# A helical minibinder against a DUF4406 domain-containing protein

The target, a DUF4406 domain-containing protein: MNRKPTIYVAGPMRGFENYNYPAFDRCSRVLRDQGWQVINPAELDRDAGKPTSTSYDFDPDNNYEDHEFMRNALKRDMVAICDDCTAIYMMSGWEKSKGANAELALARALGIKVFYEAPLPK

The starting binder, 70 residues long: DEEDEERRDIVNLISVFLYLAQDNEELYFIVMRMAKNILSDDDEESRQKEFRKMVRLMIKVLQKRIEEEQ

Predicted structure:
């Protein structure tokens, strides 16, 4: 059964200002303009109620509620890659993200097509 | 090289699967046992086949958990 062309956006969040959500949103906009249905985990996180206040630091290593949020987001995202996606888009900087690397490994194991954002200039 | 990439994929995904399985001892033990067999398998084709089986098993488990948590 053919799925609608759907691409998952994978990239680093931890250690970035605003969890790198603006970069995820920009990539998603570009991909949607190209005709993709896009699964953007930044949108999914916001829909799930992740705090976005500048006074709040996401810290799953030291905060129980943040830990649970991360676990649930990882489950959600991996299932979405499996069930809904025909491709994965690897944002610049993905190499340093454990989550993005796991999602890439999942995509390769499932035979999902991989696209890479060009490296950012130094 | 392709073999290094394969091993990184296996390790990276197993690490996340174990993290996600840590609240269920039986599942954690199953994933650990499969991971040991996969990482100790010297035959590339057999290793990849078993890795894909583990991936599909874990995804089915996660799908079921999400459904049950609704």
């Amino acid at each position: 059964m053919n799925r609608k062309p759907t691409i998952y956006v994978a990239g680093p969040m931890r250690g970035f200002e605003n969890y790198n959500y603006p970069a995820f949103d920009r990539c998603s906009r570009v991909l949607r303009d190209q005709g993709w249905q896009v699964i953007n985990p930044a949108e999914l996180d916001r829909d799930a109620g992740k705090p976005t206040s500048t006074s709040y630091d996401f810290d799953p290593d030291n905060n129980y509620e943040d830990h649970e949020f991360m676990r649930n987001a990882l489950k959600r995202d991996m299932v979405a890659i499996c069930d809904d996606c025909t491709a994965i888009y690897m944002m610049s900087g993905w190499e340093k993200s454990k989550g993005a690397n796991a999602e890439l490994a999942l995509a390769r194991a499932l035979g999902i097509k991989v696209f890479y954002e060009a490296p950012l200039p130094k | 090289d392709e073999e290094d990439e394969e091993r990184r994929d296996i390790v990276n995904l197993i690490s996340v699967f174990l993290y996600l399985a840590q609240d269920n001892e039986e599942l954690y033990f199953i994933v650990m046992r499969m991971a040991k067999n996969i990482l100790s398998d010297d035959d590339e084709e057999s290793r990849q086949k078993e890795f894909r089986k583990m991936v599909r098993l874990m995804i089915k488990v996660l799908q079921k958990r999400i459904e049950e948590e609704q």

The site is a helical surface of the target. Leu74, Met78, Val79, Cys82, Ala102, Ala105, Leu106 and Ala109 form a nonpolar patch, bordered by His67 and the charged Arg71, Lys75, Asp83 and Arg108. The binder covers it with helices 1 and 3.

Every structure and binding outcome here comes from computation, not from experiment. Each mutant is made from and compared with the baseline, the best design so far, and its changes are carried forward only where stated.

## Helix 1 and the charged border

V16A, in binder helix 1, is predicted to impair binding. Val16 rests against the target's Met78 and Ala102, which alanine hardly reaches. The binder's Leu13 also loses both, and its Tyr19 loses a hydrogen bond to target His67, although its Ile59 picks up target Val79. Valine's bulk probably helps seat the helix.

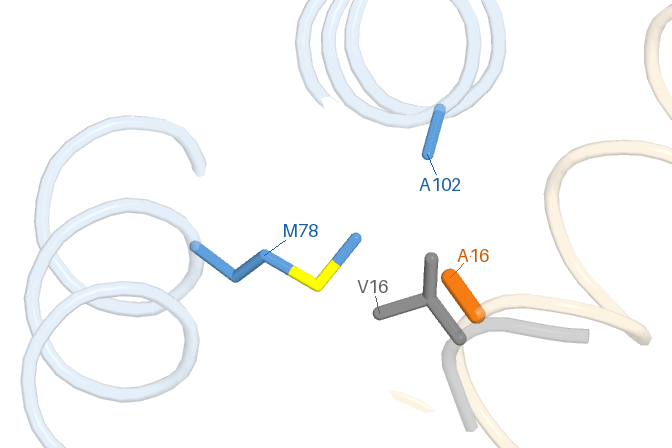
V16A beside target Met78 and Ala102, with the old side chain gray, the new one orange and target residues blue. Here and below, any dashes link polar atoms that lie close in one sampled model; only those that persist from model to model count as bonds in the text.

E5F is predicted to be severely damaging. Near the start of helix 1, Glu5 lies along the target's Arg108 and forms a salt bridge with it. Phenylalanine cannot supply that charge, which may be why the mutant has no reliable placement on the target.

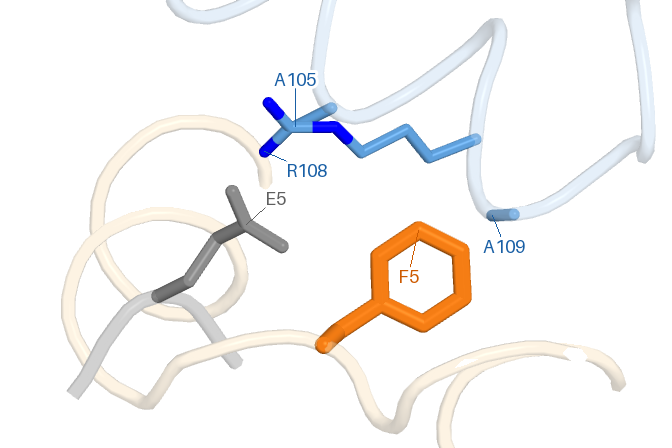
E5F overlaid on the baseline pose, with target Ala105, Arg108 and Ala109.

The pair D23Q and L62Y is far inferior by the score. In the baseline, loop residue Asp23 pairs with target Arg71, and Leu62 of helix 3 leans on target Lys75. The mutant drops a charge and adds a large polar ring, but its pose is too uncertain to show which matters.

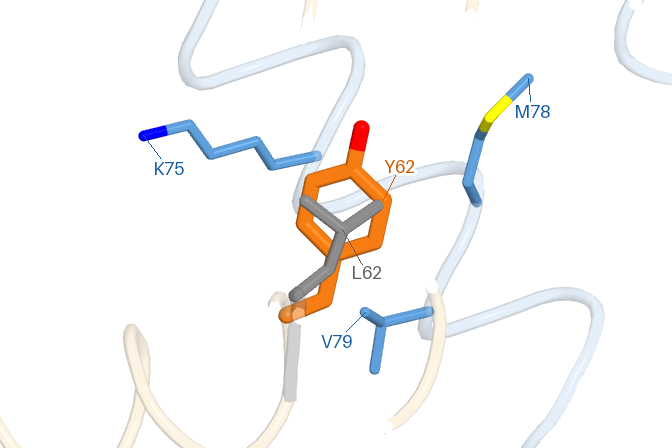
L62Y overlaid on the baseline pose, with target Lys75, Met78 and Val79.

Combining E5K with N12Q is predicted to impair binding greatly. Lys5 loses the bridge to target Arg108 and finds no stable partner. The binder's Asn12 sits against target Asn101, whereas the longer glutamine only grazes Lys98, Asn101 and Ala102. Charge repulsion is a plausible cause, though either change could contribute.

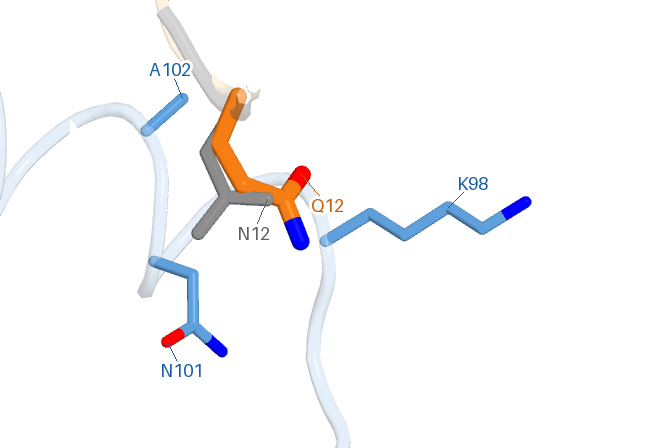
N12Q with target Lys98, Asn101 and Ala102.

## The nonpolar patch

L13D with R52F scores as far inferior. The binder's Leu13 nestles among target Met78, Ala102, Ala105 and Leu106, while Arg52 of helix 3 merely brushes target Ala109. No dependable pose emerges. Burying a carboxylate among nonpolar groups is the likelier problem, but the pair does not isolate it.

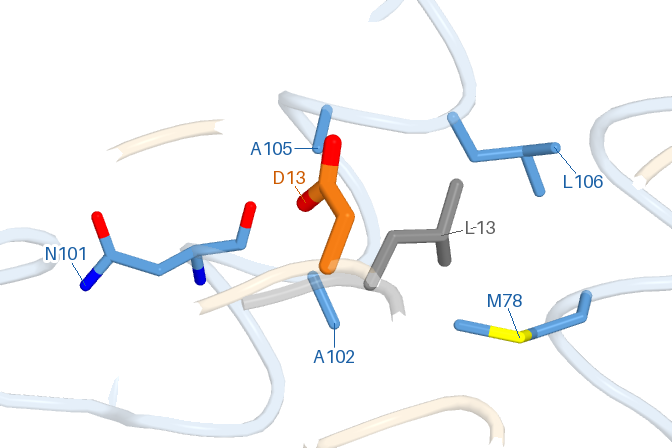
L13D overlaid on the baseline pose, with target Met78, Ala102, Ala105 and Leu106.

In helix 3, I59V is predicted to be damaging. Isoleucine spans the target's Met78, Cys82 and Leu106, and valine keeps only Cys82. One carbon fewer apparently leaves this part of the patch underfilled.

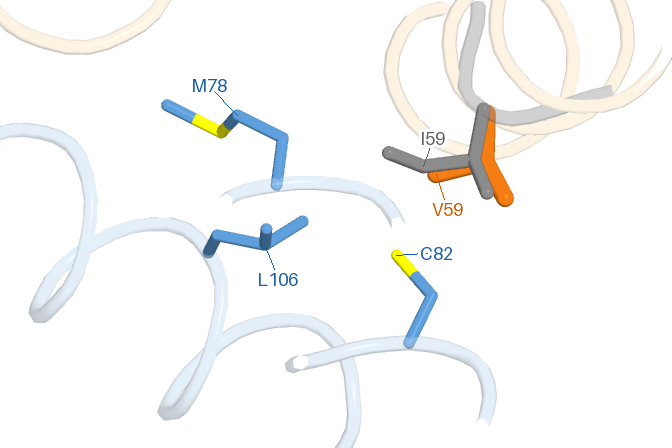
I59V with target Met78, Cys82 and Leu106.

## Along helix 1 and across to helix 3

Together, Y19K and I59W are predicted to impair binding severely. The binder's Tyr19 lies against target His67, Met70, Arg71 and Leu74, with a hydrogen bond to His67 and a backbone hydrogen bond to Arg71. Lysine lacks the broad ring, and tryptophan may crowd the space Ile59 fills. With no trustworthy pose, both explanations remain inferences.

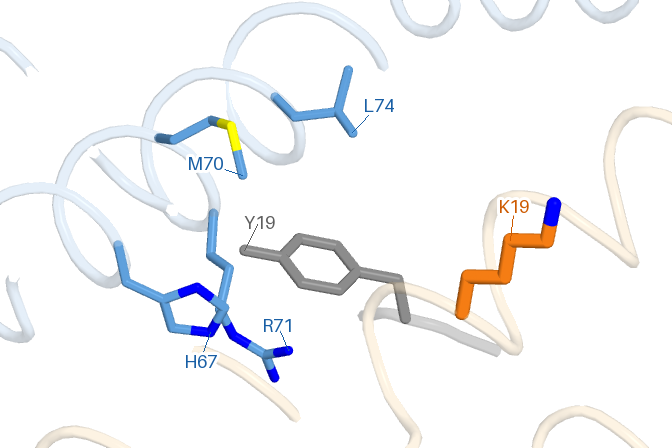
Y19K with target His67, Met70, Arg71 and Leu74.

The L20A mutant is far inferior by the score. Leu20, in helix 1, touches target Lys75 and makes a backbone hydrogen bond to target Arg71. Alanine could in principle keep that bond, yet the mutant cannot be placed with confidence, suggesting that the leucine side chain supports the arrangement.

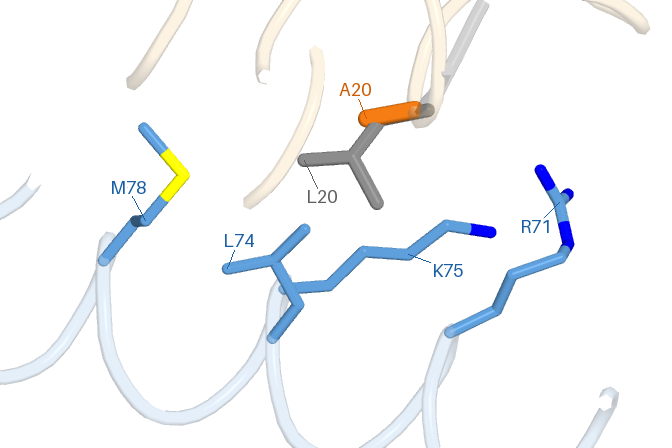
L20A with target Arg71, Leu74, Lys75 and Met78.

Y19Q alone is predicted to be highly damaging, and it leaves the binding geometry unresolved. Glutamine can form hydrogen bonds, but it offers no flat surface to the target's His67, Met70, Arg71 and Leu74. This single change suggests that tyrosine's shape matters beyond its polarity.

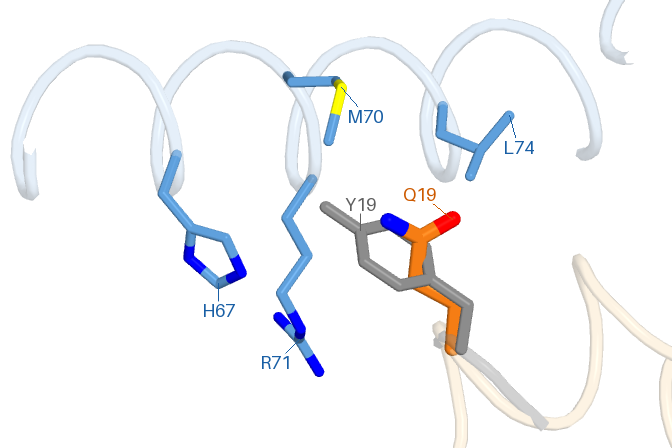
Y19Q with target His67, Met70, Arg71 and Leu74.

A large predicted loss of binding follows L13M with E69I. The first puts a flexible chain where branched Leu13 fits the nonpolar patch. The second removes a salt bridge from the end of helix 3 to target Lys75. The mutant has no settled pose, and the blame cannot be divided.

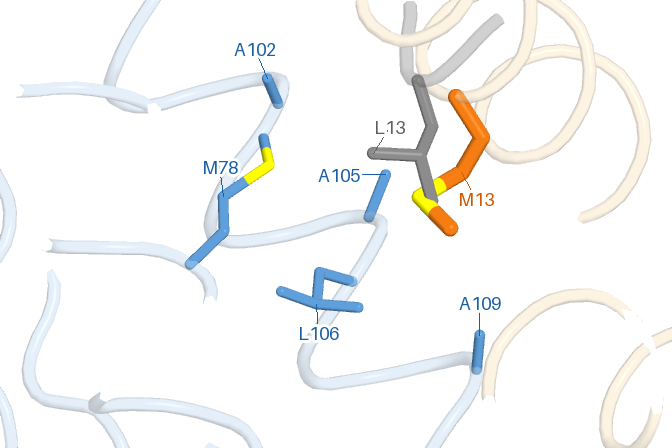
L13M with target Met78, Ala102, Ala105, Leu106 and Ala109.

L20M with L62K is far inferior by the score. Both binder leucines contact target Lys75 in the baseline, while the mutant's contacts cannot be read reliably. A new lysine beside that positive charge could be repelled, though methionine may also fit poorly.

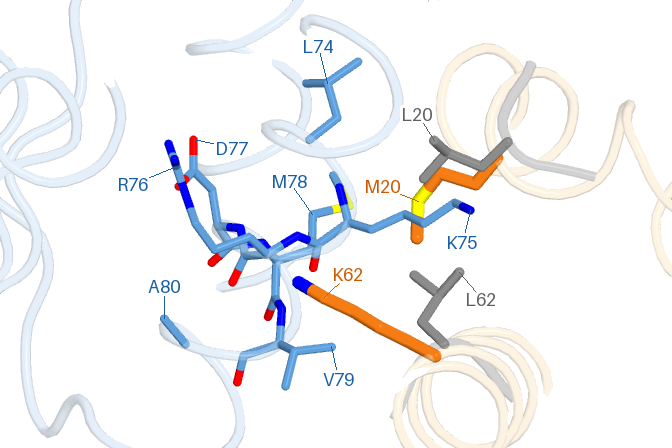
L20M and L62K overlaid on the baseline pose, with target residues including Leu74, Lys75, Met78 and Val79.

E5A with D9K is predicted to be severely damaging. The binder's Glu5 and Asp9 both bridge to target Arg108, and Asp9 also touches target Ala105. Removing both acids and adding a positive charge yields no convincing pose, consistent with that arginine favoring acidic partners.

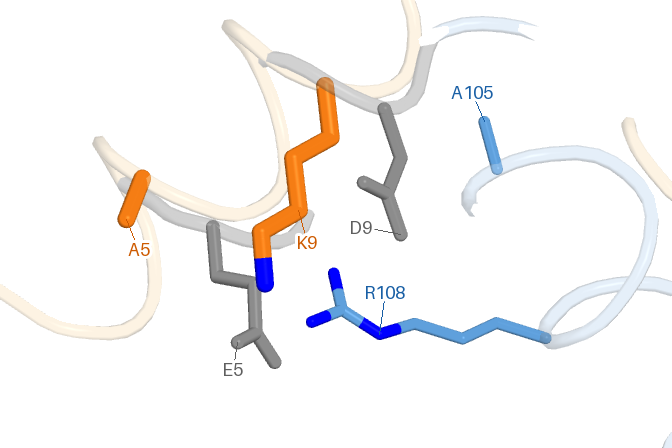
D9K and E5A overlaid on the baseline pose, with target Ala105 and Arg108.

## The face of helix 3

Q63R is predicted to improve binding and joins the baseline. The binder's Gln63 rests on target Val79 and hydrogen-bonds to target Asp83. Arginine keeps the packing and turns the polar contact into a salt bridge. That charge pairing probably outweighs the loss of the backbone hydrogen bonds from binder Tyr19 and Leu20 to target Arg71.

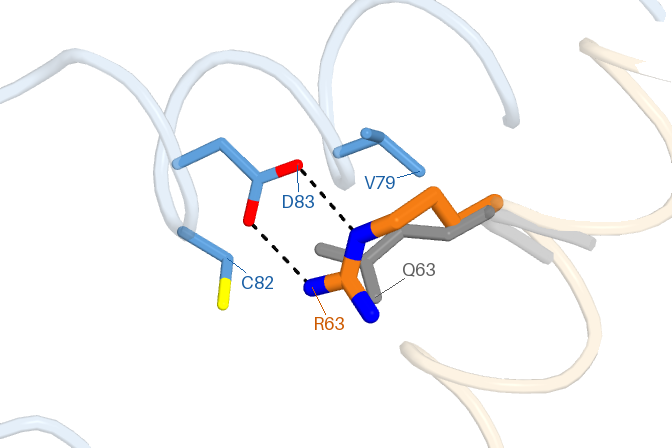
Q63R with target Val79, Cys82 and Asp83.

F51Y with L62F is predicted to be advantageous, and both are carried forward. Tyr51 touches target Ala109 as phenylalanine does, while Phe62 keeps target Lys75 and also reaches Met78. The ring may fill the patch better, although neither change is tested alone.

Elsewhere, both backbone bonds to target Arg71 return, binder Leu20 gains target Leu74, and binder Arg65 is no longer near the like charge of Arg71. In exchange, the binder's Leu13 and Ile66 lose target Met78 and Lys75, respectively.

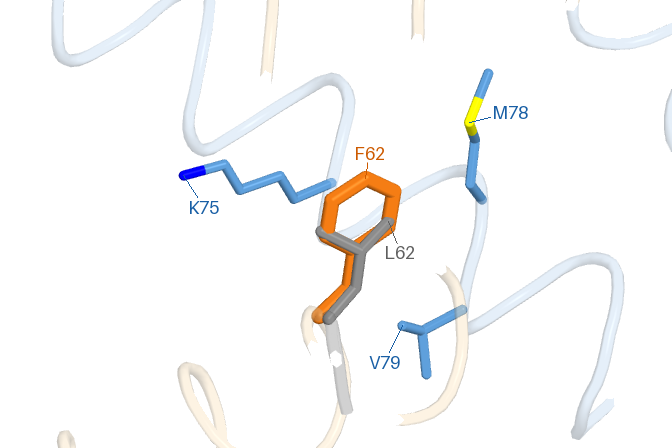
L62F with target Lys75, Met78 and Val79.

## Helix 1 toward the loop

N12H with Q22P is far inferior to this baseline by the score. His12 retains asparagine's contact with target Asn101. The binder's Gln22 has no stable partner, and proline there only skims target Arg71. However, binder Phe17 loses target Met78, and binder Asp23 loses its bridge to Arg71. Proline may distort the end of the helix, but histidine cannot be excluded as a cause.

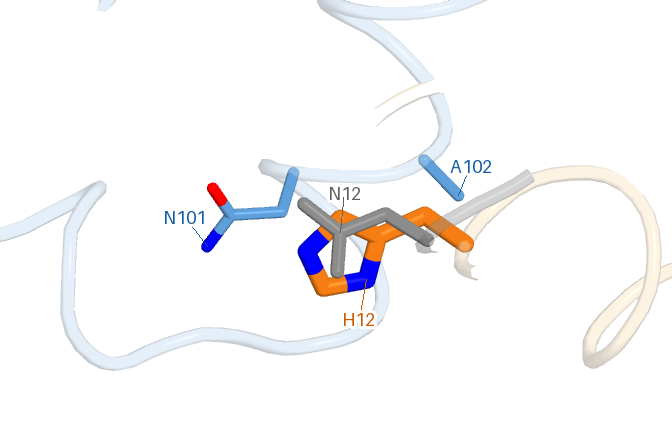
N12H with target Asn101 and Ala102.

L20A, now made on the updated baseline, is predicted to impair binding. Here the leucine contacts target Arg71, Leu74 and Lys75, and alanine keeps only Lys75. Both backbone bonds to Arg71 disappear, and new packing of binder Leu13 on target Met78 and binder Asp23 on Arg71 does not make up the loss. The penalty is smaller than before, perhaps because the revised helix 3 steadies the complex.

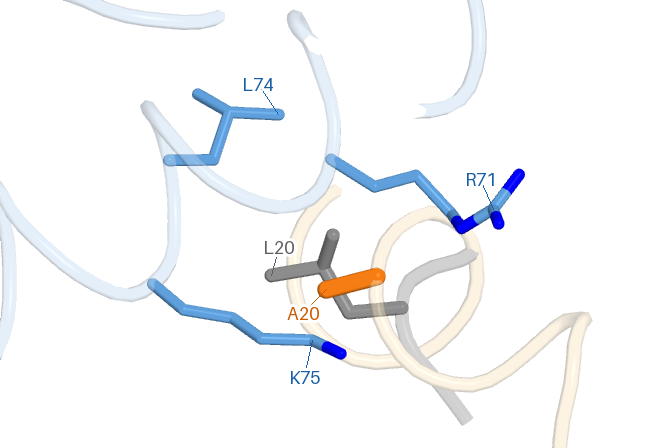
L20A with target Arg71, Leu74 and Lys75.

## The end of helix 3 and the loop

S15E with I66L is predicted to be tolerated, with no clear gain, so the baseline stands. Binder position 15 has no lasting target contact as either serine or glutamate. Leu66 covers target Arg76 and Val79 just as isoleucine does, as one might expect of equally sized nonpolar chains.

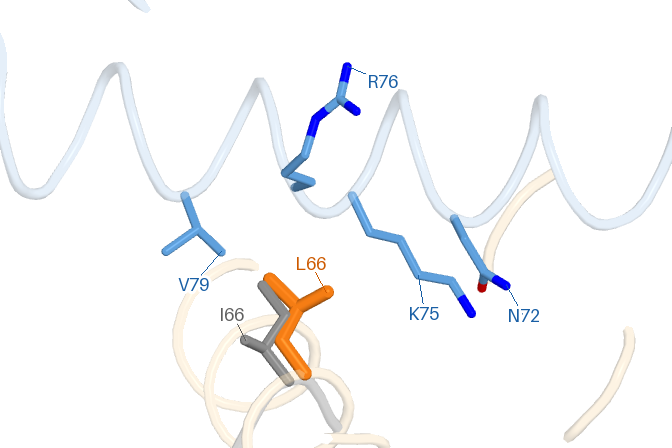
I66L with target Asn72, Lys75, Arg76 and Val79.

E69Q scores about level with the baseline and is not kept. Although binder Glu69 bridges to target Lys75 in the starting design, it now only grazes target Asn72. Glutamine does the same, so the charge seems dispensable in this setting.

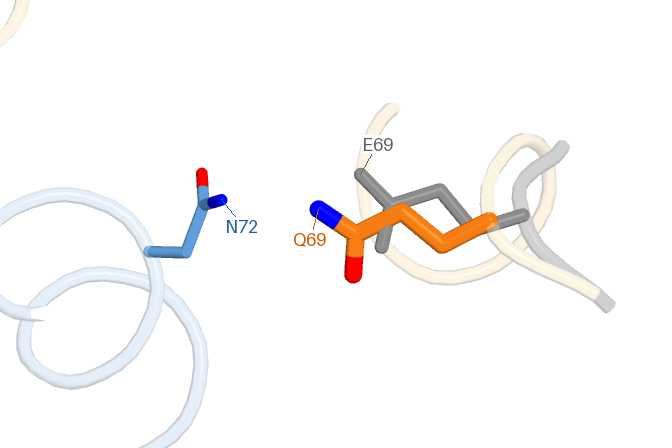
E69Q with target Asn72.

Pairing D23N with E69Q is predicted to be neutral, and the baseline is unchanged. Binder position 69 still just brushes target Asn72. Asn23 gives up the salt bridge to target Arg71 for glancing contacts with target Glu68 and Arg71. The contacts do not explain why this costs so little.

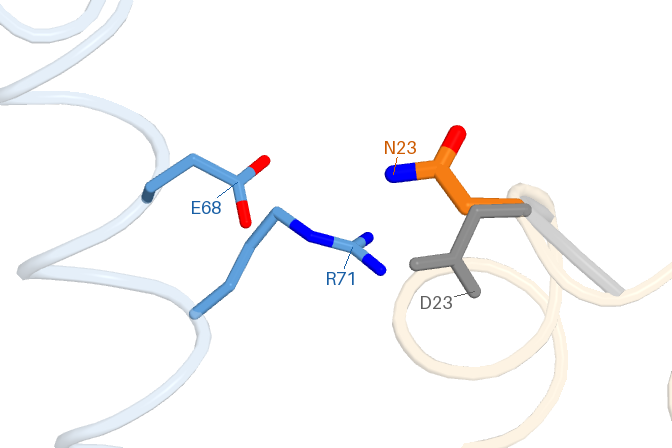
D23N with target Glu68 and Arg71.

## The whole interface

The best design carries F51Y, L62F and Q63R. It is far superior to the start by the score, and its interface is modelled with confidence.

Its sequence: DEEDEERRDIVNLISVFLYLAQDNEELYFIVMRMAKNILSDDDEESRQKEYRKMVRLMIKVFRKRIEEEQ

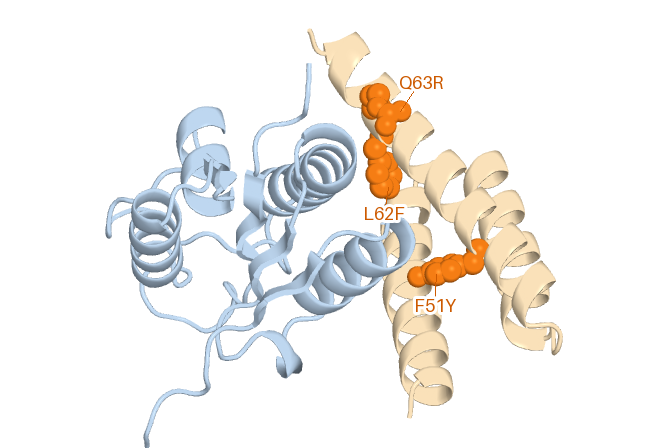
The final complex, with the target pale blue, the binder pale orange and the side chains changed by F51Y, L62F and Q63R as orange spheres.

The predictions favor a binder that fills the nonpolar patch around target Met78 with substantial side chains. Val16, Leu20 and Ile59 each do worse when shortened, and Leu13 probably belongs with them, though it is changed only in pairs. They also favor tyrosine at binder position 19 against target His67, acids at 5 and probably 9 facing target Arg108, and arginine at 63 facing target Asp83. The binder's Phe62 and Tyr51 are favored as a pair.

Binder positions 15, 23, 66 and 69 accept the changes tried on the final baseline. On the less certain evidence of paired changes, the predictions argue against positive charge near target Arg108 or Lys75, an acid within the nonpolar patch, and proline at the end of helix 1.